Biochemist: The target is a DUF2442 domain-containing protein from Bifidobacterium: MPDISLNCTRLDSNVIEIEFDDGLLHYRLNLSSNAAHTLLTLIDSVLKEPSANKLERIEDLRFDVWDDGGNRYGIRVSNHGASITGRVSAIELDTFADKLEQFEFGVQTGVGLSKPEE

The starting design is a 65-residue minibinder: MTAKEAEKMLEKMRKEAKKAGKKLLVQVQRVKTKKDPNPPAYIYINDKKTGEVLAVLRVDYYLEN

Folding the sequences together gives this model.
Amino acid sequence: MPDISLNCTRLDSNVIEIEFDDGLLHYRLNLSSNAAHTLLTLIDSVLKEPSANKLERIEDLRFDVWDDGGNRYGIRVSNHGASITGRVSAIELDTFADKLEQFEFGVQTGVGLSKPEE
Amino acid sequence: MTAKEAEKMLEKMRKEAKKAGKKLLVQVQRVKTKKDPNPPAYIYINDKKTGEVLAVLRVDYYLEN
């Protein structure tokens, strides 16, 4: 199971782009804000309870997140036969979750990281 | 094709891309409507560097007997 990198970017107020890259295959998908919140909740649940295995179906996607031991986590994303499976460090997974949370926090306050633009 | 056949095709393409020193971009599109709640899905597989479309895999849903 390869190591993967995770990234997310807000494309607009209701769309978050998520990317998974294992060095050969780059899987790109878009989530609604609700789907991104569900994904954040899934990740936080696994980080909080390291022995937990969590599976969620979010729109047409299936996300599996589990404790893979050694302070690492497994992730599988599948959509109609297109899938990617890989491993990330707890730090990288927590960083990804923090990015999702920041997007959610910005939406709730109506201004990015709660800082006024000057 | 079925989702299982698409998975096998993507794995074959992954192996071929590795031999060729190429990276793949994968995206899935499926547009559900009220009149067509179970349409096929389309898997787009591009050369990540050039953007060239290498394949479009149509995944159909079959009813079980």

Where do they meet?

Structural biologist: The binder's first strand pairs with the backbone of target Leu24, His26 and Arg28. Its first helix lies against target Asp22, Leu24, Leu25 and the stretch from His80 to Ala82. Every structure and outcome here is a computed prediction rather than a measurement.

Biochemist: For predicted binding, is the candidate with p.Glu7His and p.Val26Ile an upgrade or a downgrade?

Structural biologist: Neither; a sideways move. On the binder's helix, His7 adds a hydrogen bond to the backbone of target Gly81. On its strand, Ile26 keeps valine's backbone pairing and contact with target Tyr27. The starting design stays.

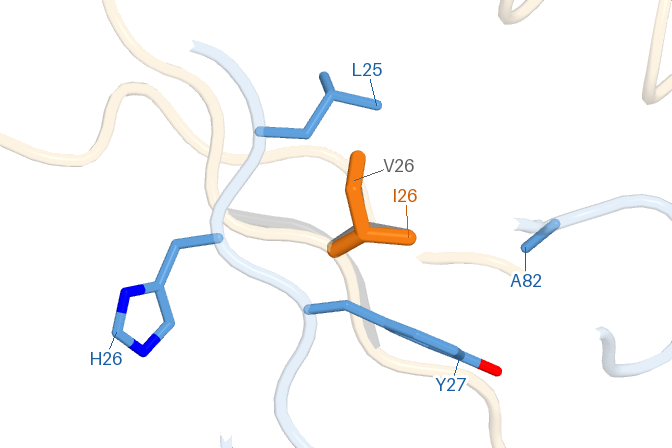
The p.Val26Ile change, old side chain gray and new orange, with target Leu25, His26, Tyr27 and Ala82 in blue. In every panel, a dashed line is a polar contact in that particular model; the discussion ignores those that don't recur across predictions.

Biochemist: True or false: p.Glu7Gln with p.Leu25Phe would boost predicted affinity.

Structural biologist: False; it stays level. Binder Gln7 still touches target Gly81, and binder Phe25 rests against target His26 and Arg28, like leucine. Neither change is kept.

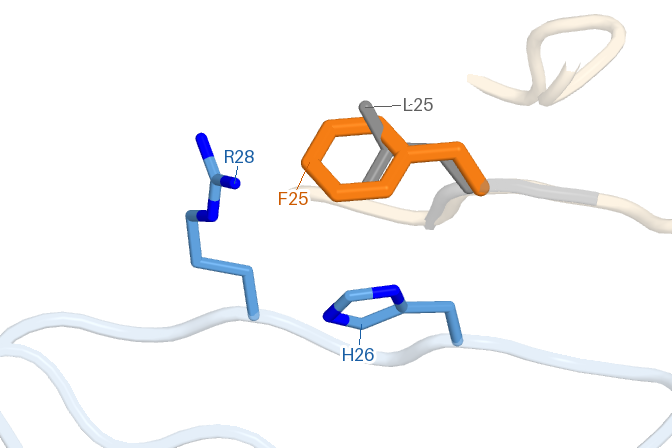
The p.Leu25Phe change beside target His26 and Arg28.

Biochemist: Would I regret ordering p.Glu7Gln with p.Leu25His?

Structural biologist: Probably; predicted binding gets worse. Binder His25 loses touch with target His26, and binder Gln27 with target Arg28. Only position 25 differs from the previous candidate, implicating histidine, though the lost contacts may not be the cause.

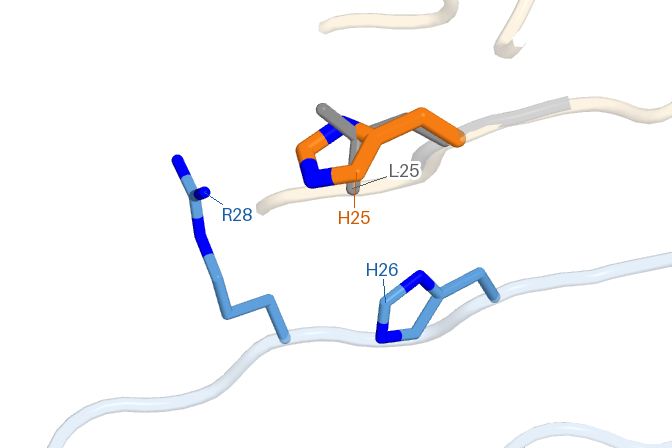
The p.Leu25His change beside target His26 and Arg28.

Biochemist: Is p.Gln27Tyr predicted to bind worse than the best design so far?

Structural biologist: No, better, and it carries forward. Binder Tyr27 only grazes target Tyr27 and Arg28, whereas glutamine packs against that arginine. Elsewhere, binder Glu7 gains a salt bridge to target Arg76, and binder Tyr61 leaves target His80. The local contacts don't readily explain the gain.

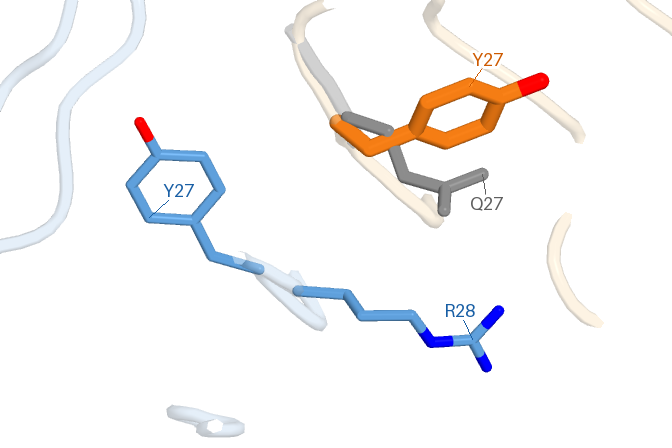
The p.Gln27Tyr change near target Tyr27 and Arg28.

Biochemist: Does modelled binding improve with p.Lys48Tyr and p.Tyr62Asp?

Structural biologist: Yes, and both loop changes are kept. Binder Tyr48 stays against target His26 but gives up lysine's salt bridge to target Asp21, which binder Lys23 takes over. Binder position 62 has no lasting target contact either way. The credit can't be assigned to one change.

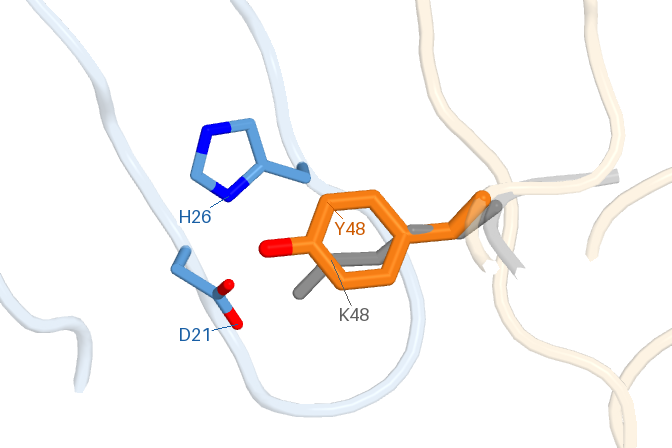
The p.Lys48Tyr change with target Asp21 and His26.

Biochemist: Tell me whether p.Arg14Met affects binding.

Structural biologist: It seems to: predicted binding weakens. From the binder's helix, Arg14 forms a salt bridge with target Asp22 and lies against target Leu24 and Leu25. Methionine retains only the Leu25 contact, suggesting that charge, reach or both matter here.

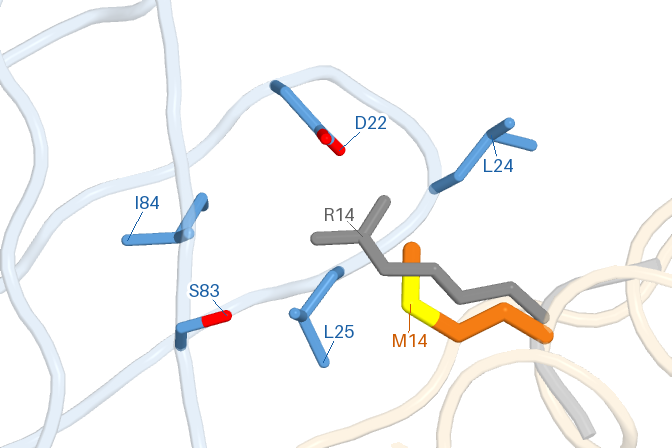
The p.Arg14Met change with target Asp22, Leu24 and Leu25.

Biochemist: Is p.Glu64Asn an upgrade or a downgrade?

Structural biologist: Neither, by prediction, so it isn't kept. Glu64, in the binder's tail, only brushes target Arg57, and asparagine finds no regular partner. There seems little to lose.

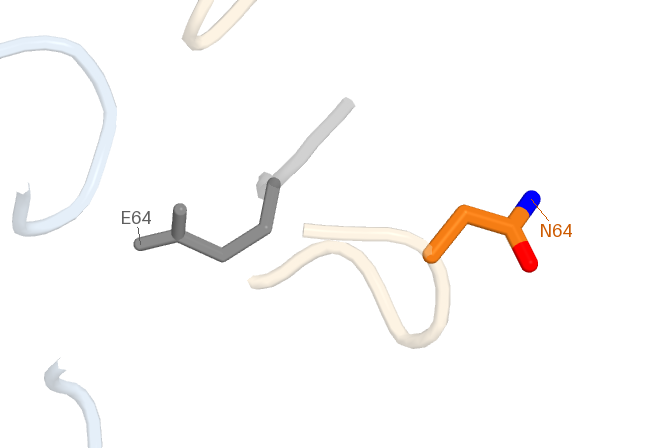
The p.Glu64Asn change, with the old binder overlaid on the new pose and no target residue close enough to draw.

Biochemist: True or false: p.Arg14Ile with p.Tyr27Gln would raise computed affinity.

Structural biologist: False; it falls sharply. Binder Ile14 loses target Asp22 and Leu24, and contacts from binder Ala3 and Ile43 disappear, although binder Gln27 hydrogen-bonds to target Arg28. Both changes may hurt, since one removes the arginine and the other reverses an earlier gain.

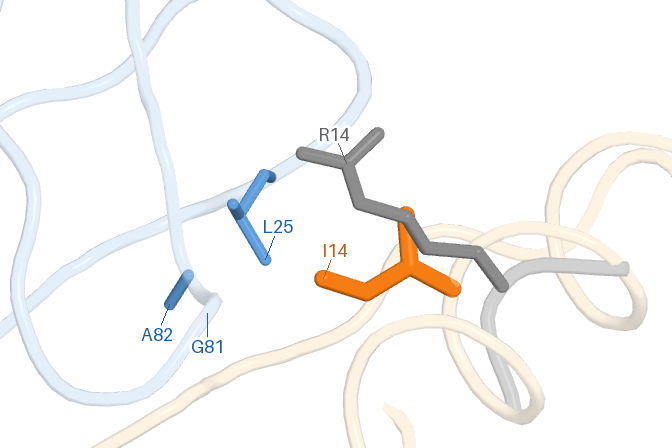
The p.Arg14Ile change near target Leu25, Gly81 and Ala82, with the old binder overlaid on the new pose.

Biochemist: Would I regret ordering p.Arg14Phe with p.Leu24His?

Structural biologist: Probably; expected binding is far worse. Binder Phe14 touches target Leu25 but loses target Asp22 and Leu24. Binder His24 preserves the strand's backbone hydrogen bonds. Losing arginine plausibly contributes, but I can't rule out harm from histidine.

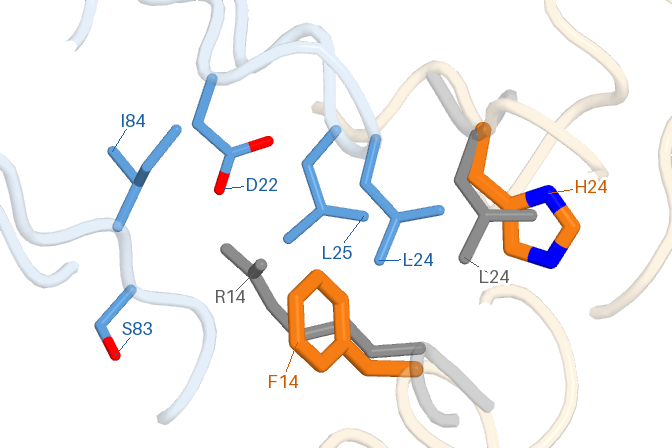
The p.Arg14Phe and p.Leu24His changes with target Asp22, Leu24 and Leu25.

Biochemist: Is p.Arg14Lys with p.Thr50Asn worse than the best design so far?

Structural biologist: No, it is predicted to be equivalent, and isn't adopted. Binder Lys14 keeps both target leucines, though not the salt bridge, while binder loop position 50 stays out of steady contact. A long, positive side chain may therefore suffice without that particular bridge.

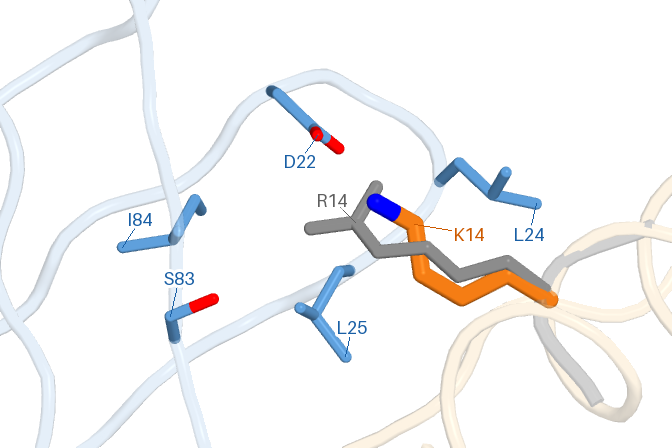
The p.Arg14Lys change with target Asp22, Leu24 and Leu25.

Biochemist: Is binding expected to improve with p.Lys22Leu and p.Val26Tyr?

Structural biologist: No, to get much worse. Binder position 22 still skims target Leu24, and binder Tyr26 keeps valine's partners, while binder Leu10 loses target Leu25. A rigid ring might crowd the interface, but the contacts show no clear cause and neither change is isolated.

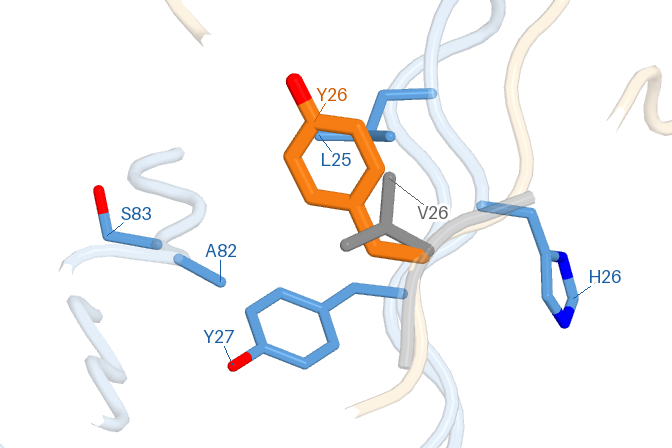
The p.Val26Tyr change among target Leu25, His26, Tyr27 and Ala82.

Biochemist: Tell me whether p.Leu63Pro with p.Glu64Asn affects binding.

Structural biologist: It seems to: predicted binding improves, and both carry forward. Binder Pro63 gives up leucine's contact with target His80, and binder Asn64 loses a faint one with target Arg57, so contacts don't explain it. Since p.Glu64Asn alone is neutral, proline appears to matter, perhaps by restricting the tail's motion.

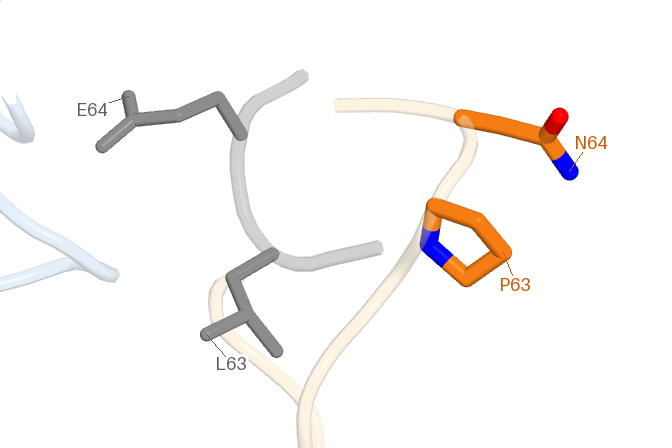
The p.Leu63Pro and p.Glu64Asn changes, with the old binder overlaid on the new pose and no target residue close enough to draw.

Biochemist: Is p.Leu25Gln an upgrade or a downgrade?

Structural biologist: A sideways move in the predictions, so leucine stays. Binder Gln25 hardly reaches target His26 and Arg28, suggesting that leucine's closer packing there is dispensable.

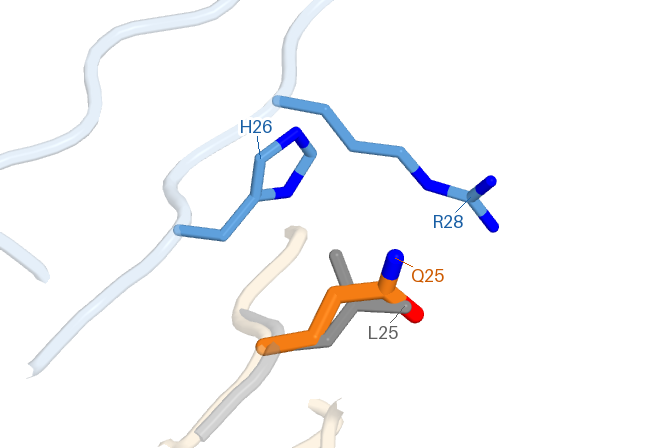
The p.Leu25Gln change beside target His26 and Arg28.

Biochemist: True or false: p.Lys32Ala with p.Arg58Ile would boost modelled affinity.

Structural biologist: False; it holds level, and neither is kept. Binder Ala32 drops lysine's marginal contact with target Asp60, whose backbone gains a hydrogen bond from binder Asn65. Position 58, on the binder's third strand, has no consistent target partner before or after.

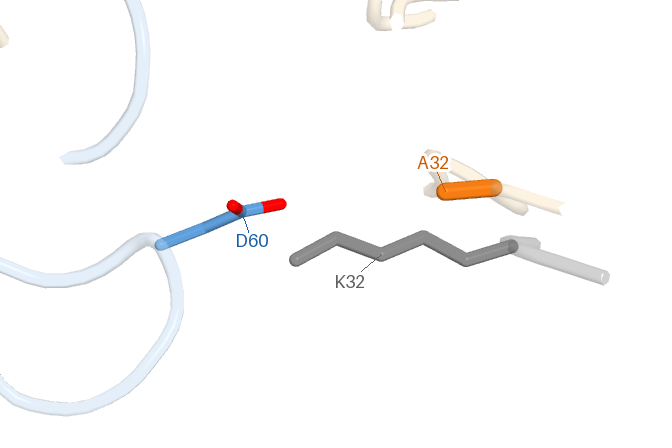
The p.Lys32Ala change near target Asp60.

Biochemist: Would I regret ordering p.Val26Met with p.Lys32Ser?

Structural biologist: Not really; predicted binding is unchanged. Flexible binder Met26 keeps valine's contacts and also reaches target Ala82. Binder Ser32 loses the light touch on target Asp60, while the tail gains hydrogen bonds to target Arg57, Asp60 and His80. Despite those additions, the best design so far stands.

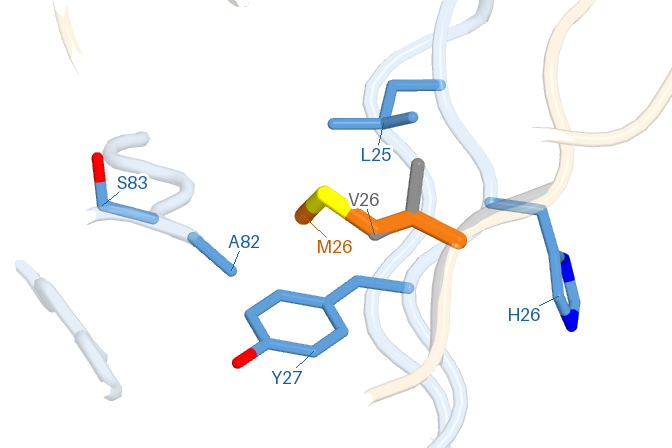
The p.Val26Met change among target Leu25, His26, Tyr27 and Ala82.

Biochemist: Is p.Tyr27Asp worse than the best design so far?

Structural biologist: Yes, its computed binding is weaker, even though binder Asp27 replaces tyrosine's packing on target Arg28 with a salt bridge. Perhaps the bridge doesn't repay stripping water from the charges, or aspartate suits the strand poorly.

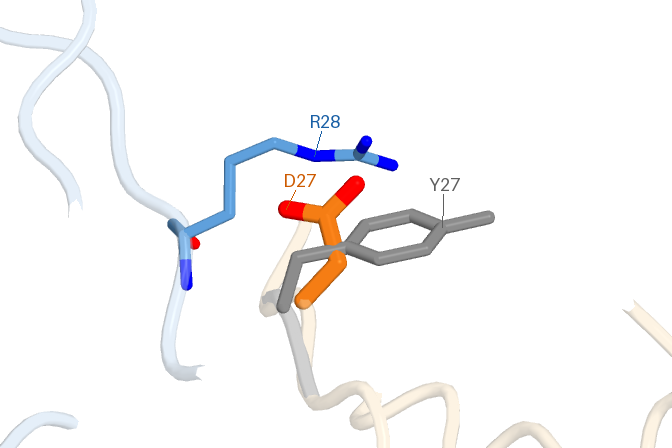
The p.Tyr27Asp change beside target Arg28.

Biochemist: Does predicted binding improve with p.Lys23Tyr and p.Lys32Tyr?

Structural biologist: No, it is far worse. In the binder's loops, Tyr23 trades the salt bridge to target Asp21 for a hydrogen bond and packing, while Tyr32, like lysine, only grazes target Asp60. Binder Tyr27 also loses target Arg28. I suspect the lost charge at 23, but the changes aren't separated.

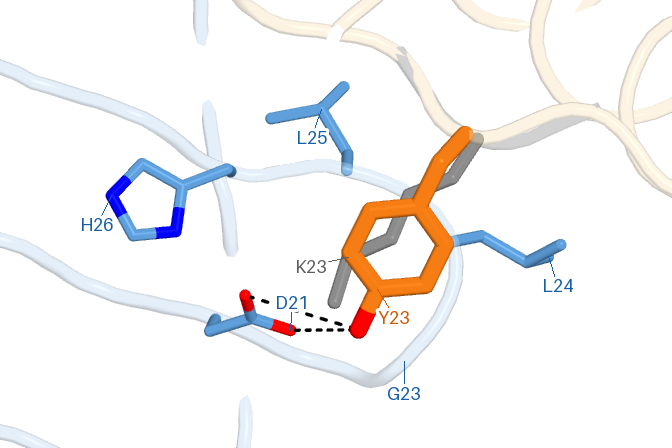
The p.Lys23Tyr change with target Asp21, Gly23 and Leu24.

Biochemist: Which design is best overall?

Structural biologist: The one carrying p.Gln27Tyr, p.Lys48Tyr, p.Tyr62Asp, p.Leu63Pro and p.Glu64Asn. It is predicted to bind far better than the start, with a confidently modelled interface: MTAKEAEKMLEKMRKEAKKAGKKLLVYVQRVKTKKDPNPPAYIYINDYKTGEVLAVLRVDYDPNN

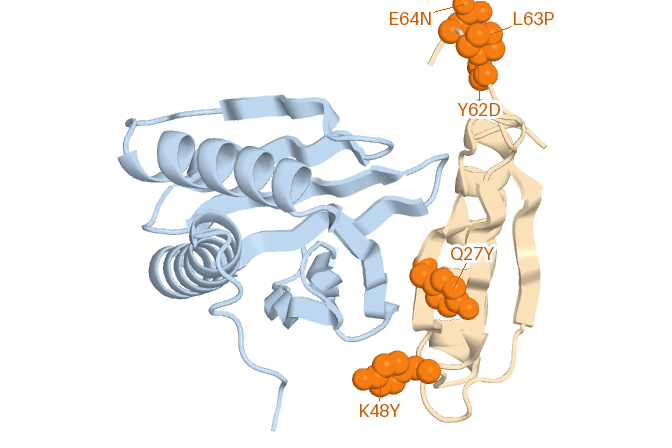
The final complex, target pale blue and binder pale orange, with side chains that differ from the start as orange spheres.

Biochemist: So what does this target want from a binder?

Structural biologist: The predictions favor a strand paired with target Leu24, His26 and Arg28, carrying tyrosine at binder position 27 and valine, isoleucine or methionine at 26. They favor long, positive side chains at binder positions 14 and 23, where target Asp21 and Asp22 offer negative charge beside nonpolar leucines. Binder Ala3, Leu10, Ala41, Ile43 and Val59 cover target His80 and Ala82, and binder Arg30 pairs with target Asp60, though no candidate varies these. Binder Tyr48 with Asp62, and Pro63 with Asn64, are favored as pairs.

On the binder, the predictions argue against hydrophobic replacements at 14, histidine at 25 and aspartate at 27. Tyrosine at 23 or 26 is also suspect, though each appears only alongside another change.